Engineer: The target is the uncharacterized protein MJ0754 from Methanocaldococcus jannaschii: MLEYISSLPKQPISEEEKEGLIEMREEEKLARDVYLTLYNKWKLQIFKNIAESEQTHMDAVKYLLEKYNIPDPVKNDSIGVFSNPKFEELYKKLVEKGDKSEVDALKVGATIEDLDIADLEKWINKTDNEDIKFVYENLMKGSRNHMRAFVRMLNNYGSNYTPQYISKEEYEEIISSSTERGMNR

The starting design is a 69-residue minibinder: MKTNREKVEALMDFLEENPEYVYESDEEEFKKLAKEFGFESEEDQKKLYKLARIPFHLMYDAMMKEFVK

Predicted structure:
């Protein structure tokens, strides 16, 4: 991924596009940190495995921040530490909910991927830059796969998830389709 | 006799159809799977496990780069 990103042109970047990169850097960290916290509580392997996947997403966004000379909002990589209060508040609310049961923890996983897809769709529509679009599209593919994994496990627990951020139609398209393979180019 | 390309292709096809082996398996479970697909050395099995920790959509290219010239 990073090697391919480096081959793409460095295009002019707007303040709105910078805002998107800063937000997504911490939103990917939110996912990683919540999943690590829930792994420590419940020891469900899915949380550890997807948290490691989220680290790669965080690194991809960090690469773009560096490419565009944007200060990284992640000053402290510790779990639960954020520069934007929105993510600090979300982290606390989501871990509180996920602490209630394994089913609630898996629903939190689906919730984070739901939010992530919605926010990525928002930011993709606000950029013409090939490298930024490439990164957001790949992150969104990863989040669709993560959502499928959380929902599959919820179904195994005899439960389900109701989308909160993406449309019901988009949600049903995601969960009814196969795990996605291959990097968007 | 299967080449490394054939082994990677078969493993990735299986993982795509059985994603629980990506998201729900620990290191020992994954290494057993890798052995079933013809990766006999523990070193190779450990490398495959580490590569299986990256986002799934990046995994094919990473495994091809590691095991196929």
């Amino acid at each position: 991924m990073l090697e391919y990103i480096s081959s793409l042109p460095k295009q002019p970047i707007s303040e709105e596009e910078k805002e998107g990169l800063i937000e997504m850097r911490e939103e990917e960290k939110l996912a990683r940190d919540v999943y690590l916290t829930l792994y420590n509580k419940w020891k469900l392997q899915i949380f550890k495995n997807i948290a490691e996947s989220e680290q790669t997403h965080m690194d991809a966004v960090k690469y773009l921040l560096e490419k565009y000379n944007i200060p990284d909002p992640v000053k402290n990589d510790s779990i639960g530490v954020f520069s934007n209060p929105k993510f600090e508040e979300l982290y606390k609310k989501l871990v509180e909910k996920g602490d209630k049961s394994e089913v609630d923890a898996l629903k939190v996983g689906a919730t984070i991927e739901d939010l992530d897809i919605a926010d990525l769709e928002k930011w993709i529509n606000k950029t013409d830059n090939e490298d930024i679009k490439f990164v957001y599209e790949n992150l969104m593919k990863g989040s669709r796969n993560h959502m499928r994994a959380f929902v599959r496990m919820l179904n195994n627990y005899g439960s389900n998830y109701t989308p909160q951020y993406i449309s019901k139609e988009e949600y049903e398209e995601i969960i009814s389709s196969s795990t996605e393979r291959g990097m968007n180019r | 006799m299967k080449t490394n390309r054939e082994k990677v292709e078969a493993l990735m096809d299986f993982l795509e159809e059985n994603p629980e082996y990506v998201y729900e398996s620990d290191e020992e479970e994954f290494k057993k799977l890798a052995k079933e697909f013809g990766f006999e050395s523990e070193e190779d099995q450990k490398k495959l496990y580490k590569l299986a920790r990256i986002p799934f959509h990046l995994m094919y290219d990473a495994m091809m780069k590691e095991f196929v010239k």

How does it sit?

Analyst: All structures and outcomes here are computed, not measured. Binder E9, M12, D13, E16, F56 and Y60 gather around target R181. Binder Y23 rests against target I50, H146 and A149, while binder H57 lies between target N138 and K141 and the G182–M183 loop backbone.

Engineer: Binder loop residue P55 touches target S53 and T56. What does P55Y do?

Analyst: Predicted affinity decreases. The tyrosine reaches target R181 and M183 instead, and the binder shifts, suggesting the ring is too large for the original site.

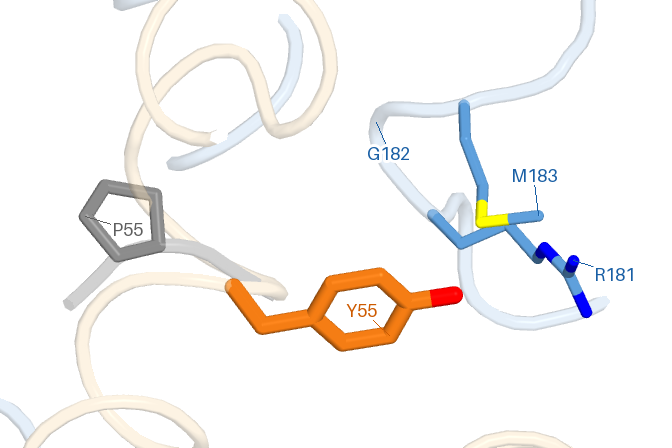
P55Y with target R181, G182 and M183, showing the old side chain in gray, the new in orange and target residues in blue. These views use one predicted model apiece and draw its polar contacts as dashes; the text follows the consensus of the predictions, so the two can differ.

Engineer: And M12F, where the binder's first helix meets target R181?

Analyst: It is expected to reduce affinity. Phenylalanine still touches R181, but binder H57's backbone hydrogen bonds move from target G182 and M183 to R181. The rigid ring may displace that loop.

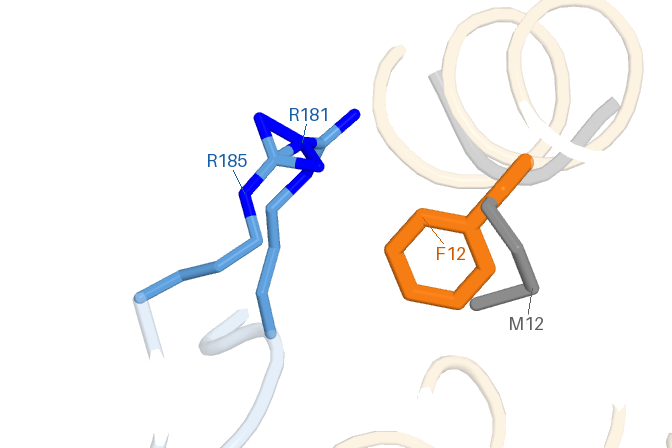
M12F beside target R181 and R185.

Engineer: Binder E20 pairs with target R152, F56 lies along target T179–R181, and Y60 touches R181. What about E20D, F56R and Y60N together?

Analyst: Predicted affinity decreases sharply, and the binder has no reliable placement. Removing aromatic rings and adding positive charge near target R181 could be responsible, but the effects cannot be separated.

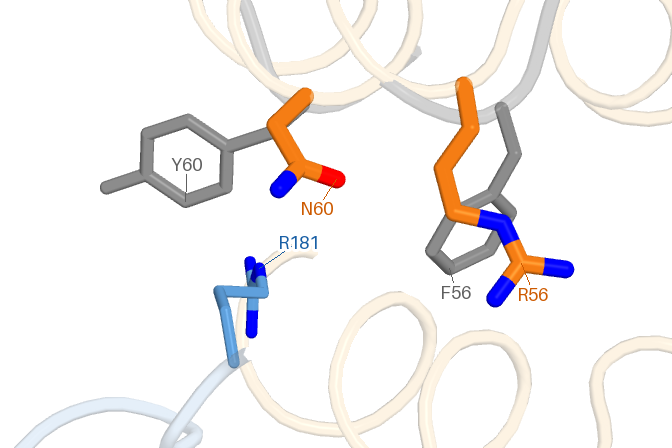
F56R and Y60N with target R181.

Engineer: What about D26H, R53Y and P55Y? Binder D26 grazes target Q45, R53 contacts target N49, E52 and S53, and P55 meets target S53 and T56.

Analyst: This design is expected to reduce affinity greatly. No dependable arrangement emerges. P55Y is unfavorable alone and may contribute here.

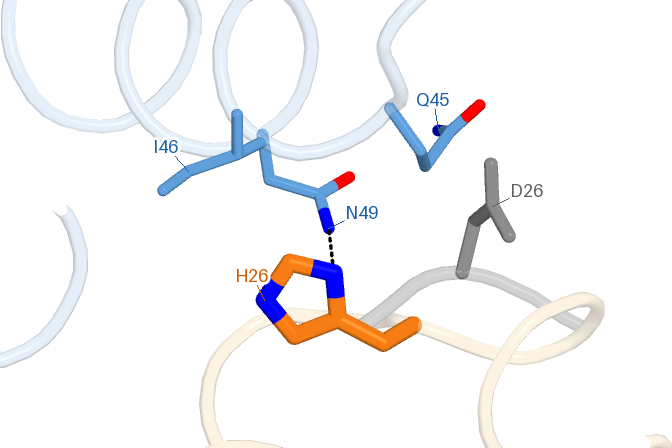
D26H with target Q45, I46 and N49.

Engineer: Binder loop residue S25 hydrogen-bonds through its backbone to target N49. What follows from S25H?

Analyst: Predicted affinity decreases. That bond survives, and the contacts offer no clear explanation.

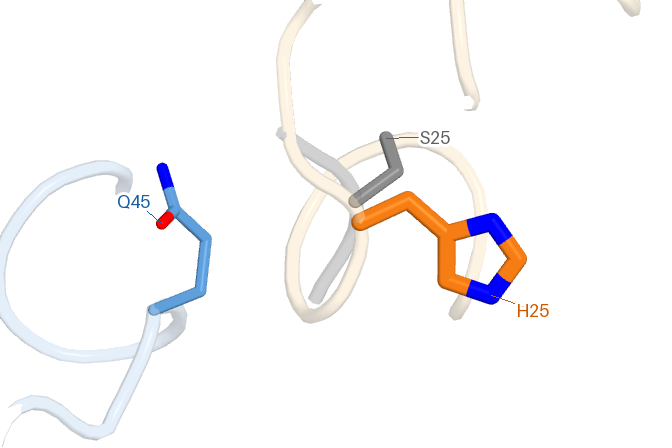
S25H near target Q45.

Engineer: And E24Y, where the binder's second helix touches target M153?

Analyst: Predicted affinity is essentially unchanged. Tyrosine adds contact with target I46 and A149, but losses elsewhere, including binder D61's salt bridge to target R185, may offset this.

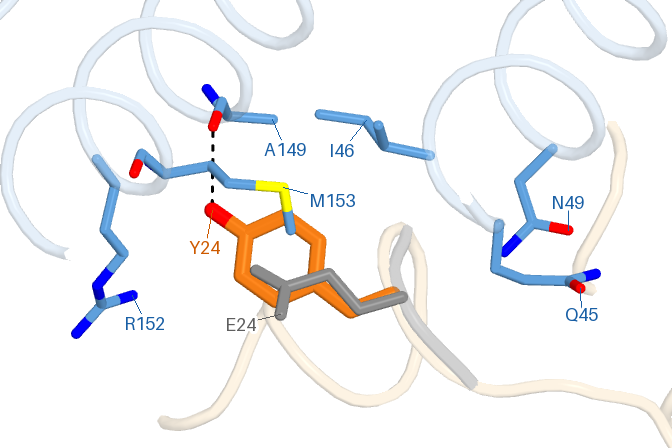
E24Y with target I46, A149 and M153.

Engineer: I54, in the binder's fourth helix, only brushes target S53 and T56. Does I54S matter?

Analyst: Expected affinity stays about level. Serine skims target S53, so the isoleucine probably contributes little. The starting design remains the best design so far.

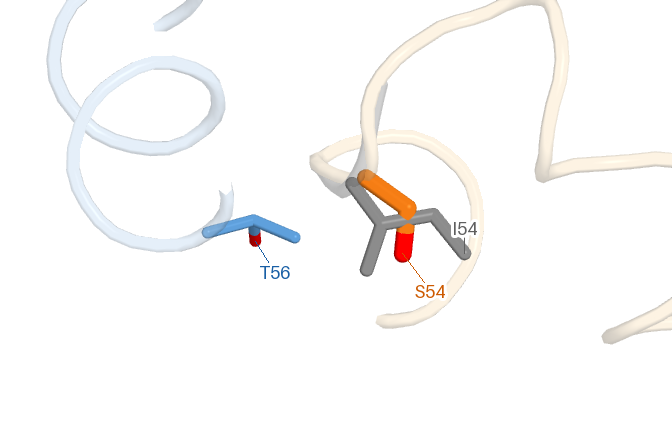
I54S near target T56.

Engineer: Suppose I54D and P55D, both by target S53 and T56, accompany L58E, where the binder touches target M1 and M183?

Analyst: Predicted affinity increases slightly, and all three carry forward. Binder D54 hydrogen-bonds to target T56, D55 bonds to target S53, H57 and H146, and E58 keeps leucine's partners. The new polar contacts may help, though no single substitution can be credited.

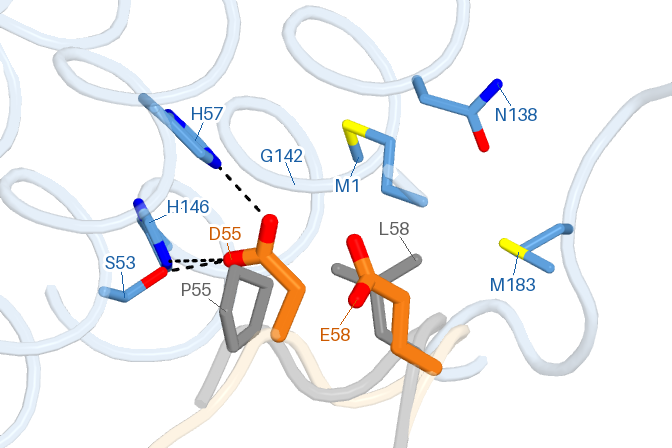
P55D and L58E with target M1, S53, H57, H146 and M183.

Engineer: What of S25A, E29I and H57N? Binder S25 bonds to target N49, E29 has no lasting partner, and binder H57 touches target N138, K141, R181 and G182.

Analyst: Predicted affinity roughly matches the best design so far, which stays. Alanine keeps the backbone bond, and asparagine bonds to target N138 and G182, plausibly standing in for histidine.

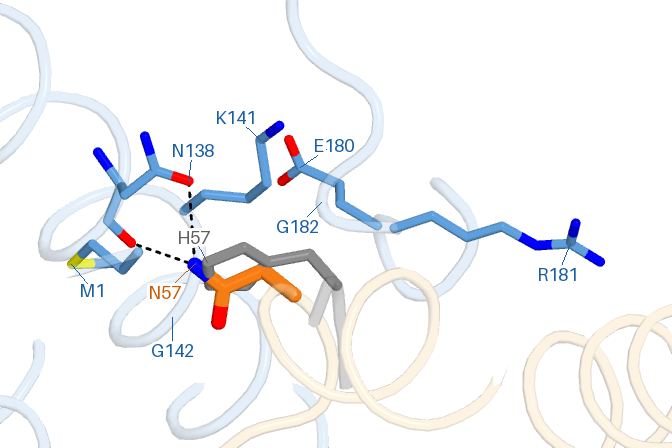
H57N with target N138, K141 and G182.

Engineer: And V22I, S25Y and H57Y? The binder's V22 and S25 backbones both bond to target N49, and its H57 lies against target N138 and K141.

Analyst: Together they are expected to reduce affinity. Binder Y25 keeps its bond, I22 loses it, and Y57 leaves its site, just grazing target M1. That ring may not fit, though its effect is not isolated.

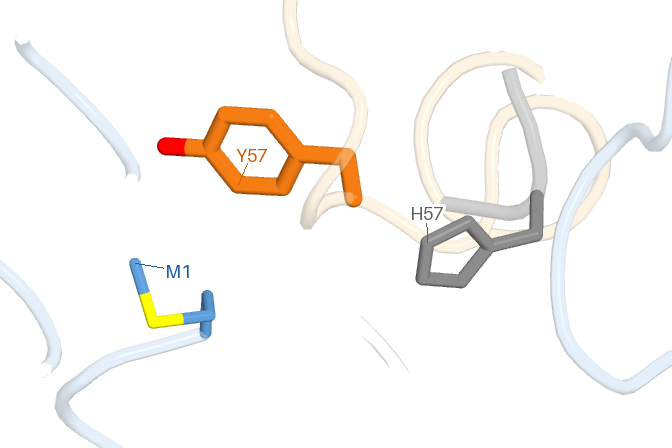
H57Y near target M1.

Engineer: D61, in the binder's fifth helix, forms a salt bridge with target R185. What does D61E change?

Analyst: Predicted affinity hardly moves, so D61 stays. Glutamate keeps the bridge and reaches target M183, suggesting either acid's length serves.

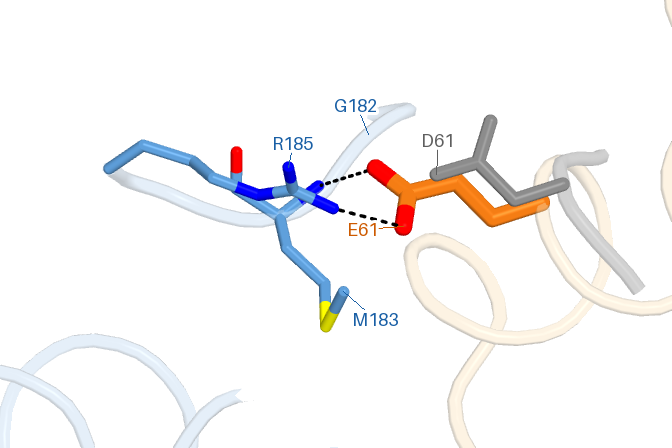
D61E with target G182, M183 and R185.

Engineer: What about S25A alone, at the binder's backbone contact with target N49?

Analyst: No appreciable change in affinity is expected, and serine is retained. The backbone bond persists, so the hydroxyl seems dispensable.

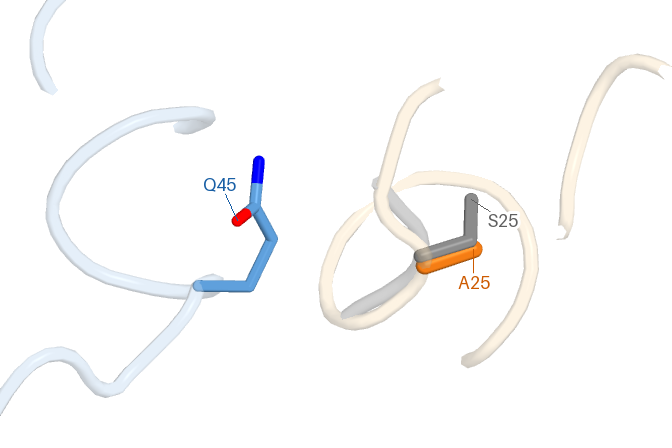
S25A near target Q45.

Engineer: How do E9W, E24F and D55Y fare? Binder E9 now only brushes target R181, E24 contacts target R152 and M153, and D55 bonds to target S53, H57 and H146.

Analyst: Predicted affinity decreases steeply, with no trustworthy binding geometry. Swapping acids for bulky rings may cause crowding and sacrifice polar contacts, but the blame cannot be apportioned.

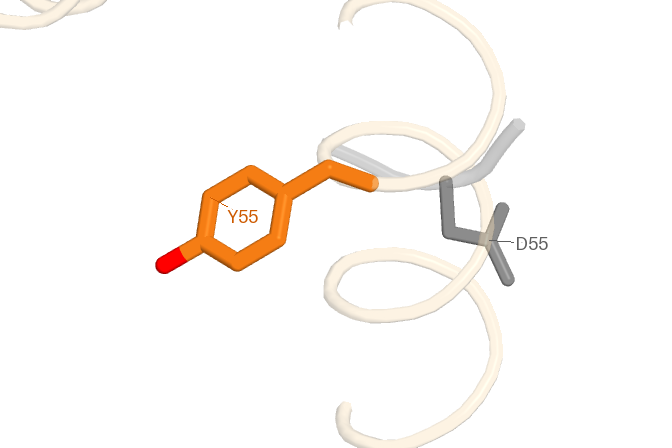
D55Y, with no target residue close enough to draw.

Engineer: And H57I, where the binder's fifth helix meets target N138, K141, R181 and G182?

Analyst: It is expected to enhance affinity, giving a new best design so far. Isoleucine nestles against target N138, K141, G142 and G182. A compact hydrophobic group probably suits the glycines and the lysine's hydrocarbon stem.

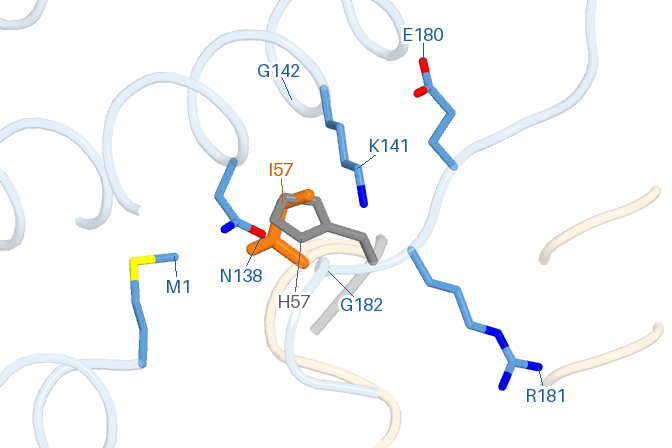
H57I with target N138, K141, G142 and G182.

Engineer: Binder Y23 lies on target I50, H146 and A149, its backbone bonded to target N49. What happens with Y23R?

Analyst: A large decrease in affinity is predicted, and the binder cannot be placed with confidence. This largely nonpolar patch likely needs a ring's packing, which flexible, charged arginine replaces poorly.

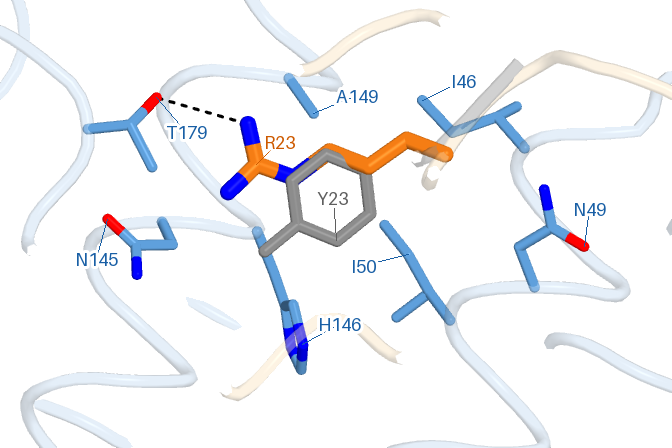
Y23R with target N49, I50, H146 and A149.

Engineer: Binder D55 now hydrogen-bonds to target S53 and H146. What about D55S?

Analyst: Predicted affinity increases, and the substitution is kept. Serine gives up those bonds and only grazes target T56, while binder E9 regains its salt bridge to target R181. Perhaps partly burying aspartate's charge costs more than its bonds repay.

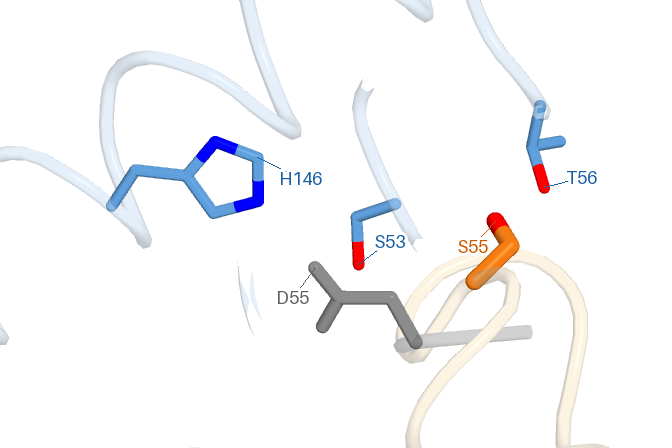
D55S with target S53, T56 and H146.

Engineer: Binder D54 has a backbone bond to target T56 and sits near the like-charged target E52. And D54S?

Analyst: This is expected to reduce affinity despite removing that repulsion. Serine makes only glancing contact with target S53 and T56, and binder E9, M12 and E16 lose contacts with target R181. Aspartate may position the binder in a way that neither serine nor isoleucine does.

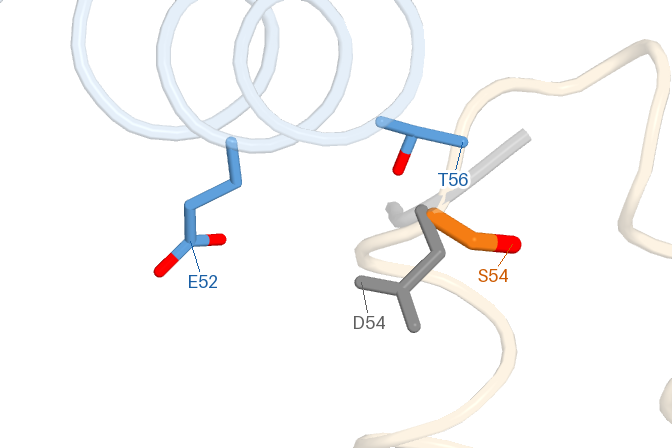
D54S with target E52 and T56.

Engineer: Which design is best overall?

Analyst: The one carrying I54D, P55S, H57I and L58E, with a confidently modelled interface and far higher predicted affinity than the start: MKTNREKVEALMDFLEENPEYVYESDEEEFKKLAKEFGFESEEDQKKLYKLARDSFIEMYDAMMKEFVK

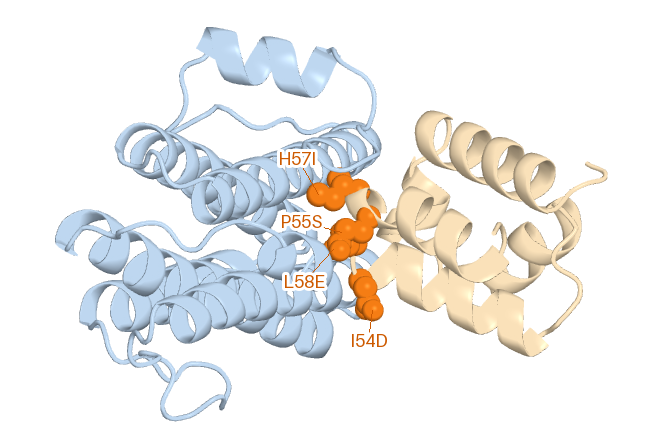
The final complex, with the target pale blue, the binder pale orange and side chains that differ from the start as orange spheres.

Engineer: What does this target want from a binder?

Analyst: The predictions favor an aromatic residue at binder position 23, against target I50, H146 and A149, and a compact hydrophobic one at 57, against target N138 and K141. They prefer aspartate to serine at binder position 54, but small, neutral serine at 55.

The favored design surrounds target R181 with binder acids E9, D13 and E16, plus M12 and F56. It also pairs binder E20 and E24 with target R152, and binder D61 with target R185, though most of these contacts are not tested individually.

On the binder, the predictions argue against arginine at 23, phenylalanine at 12, histidine at 25 and tyrosine at 55. Extra contacts alone, as with E24Y and D61E, need not raise predicted affinity.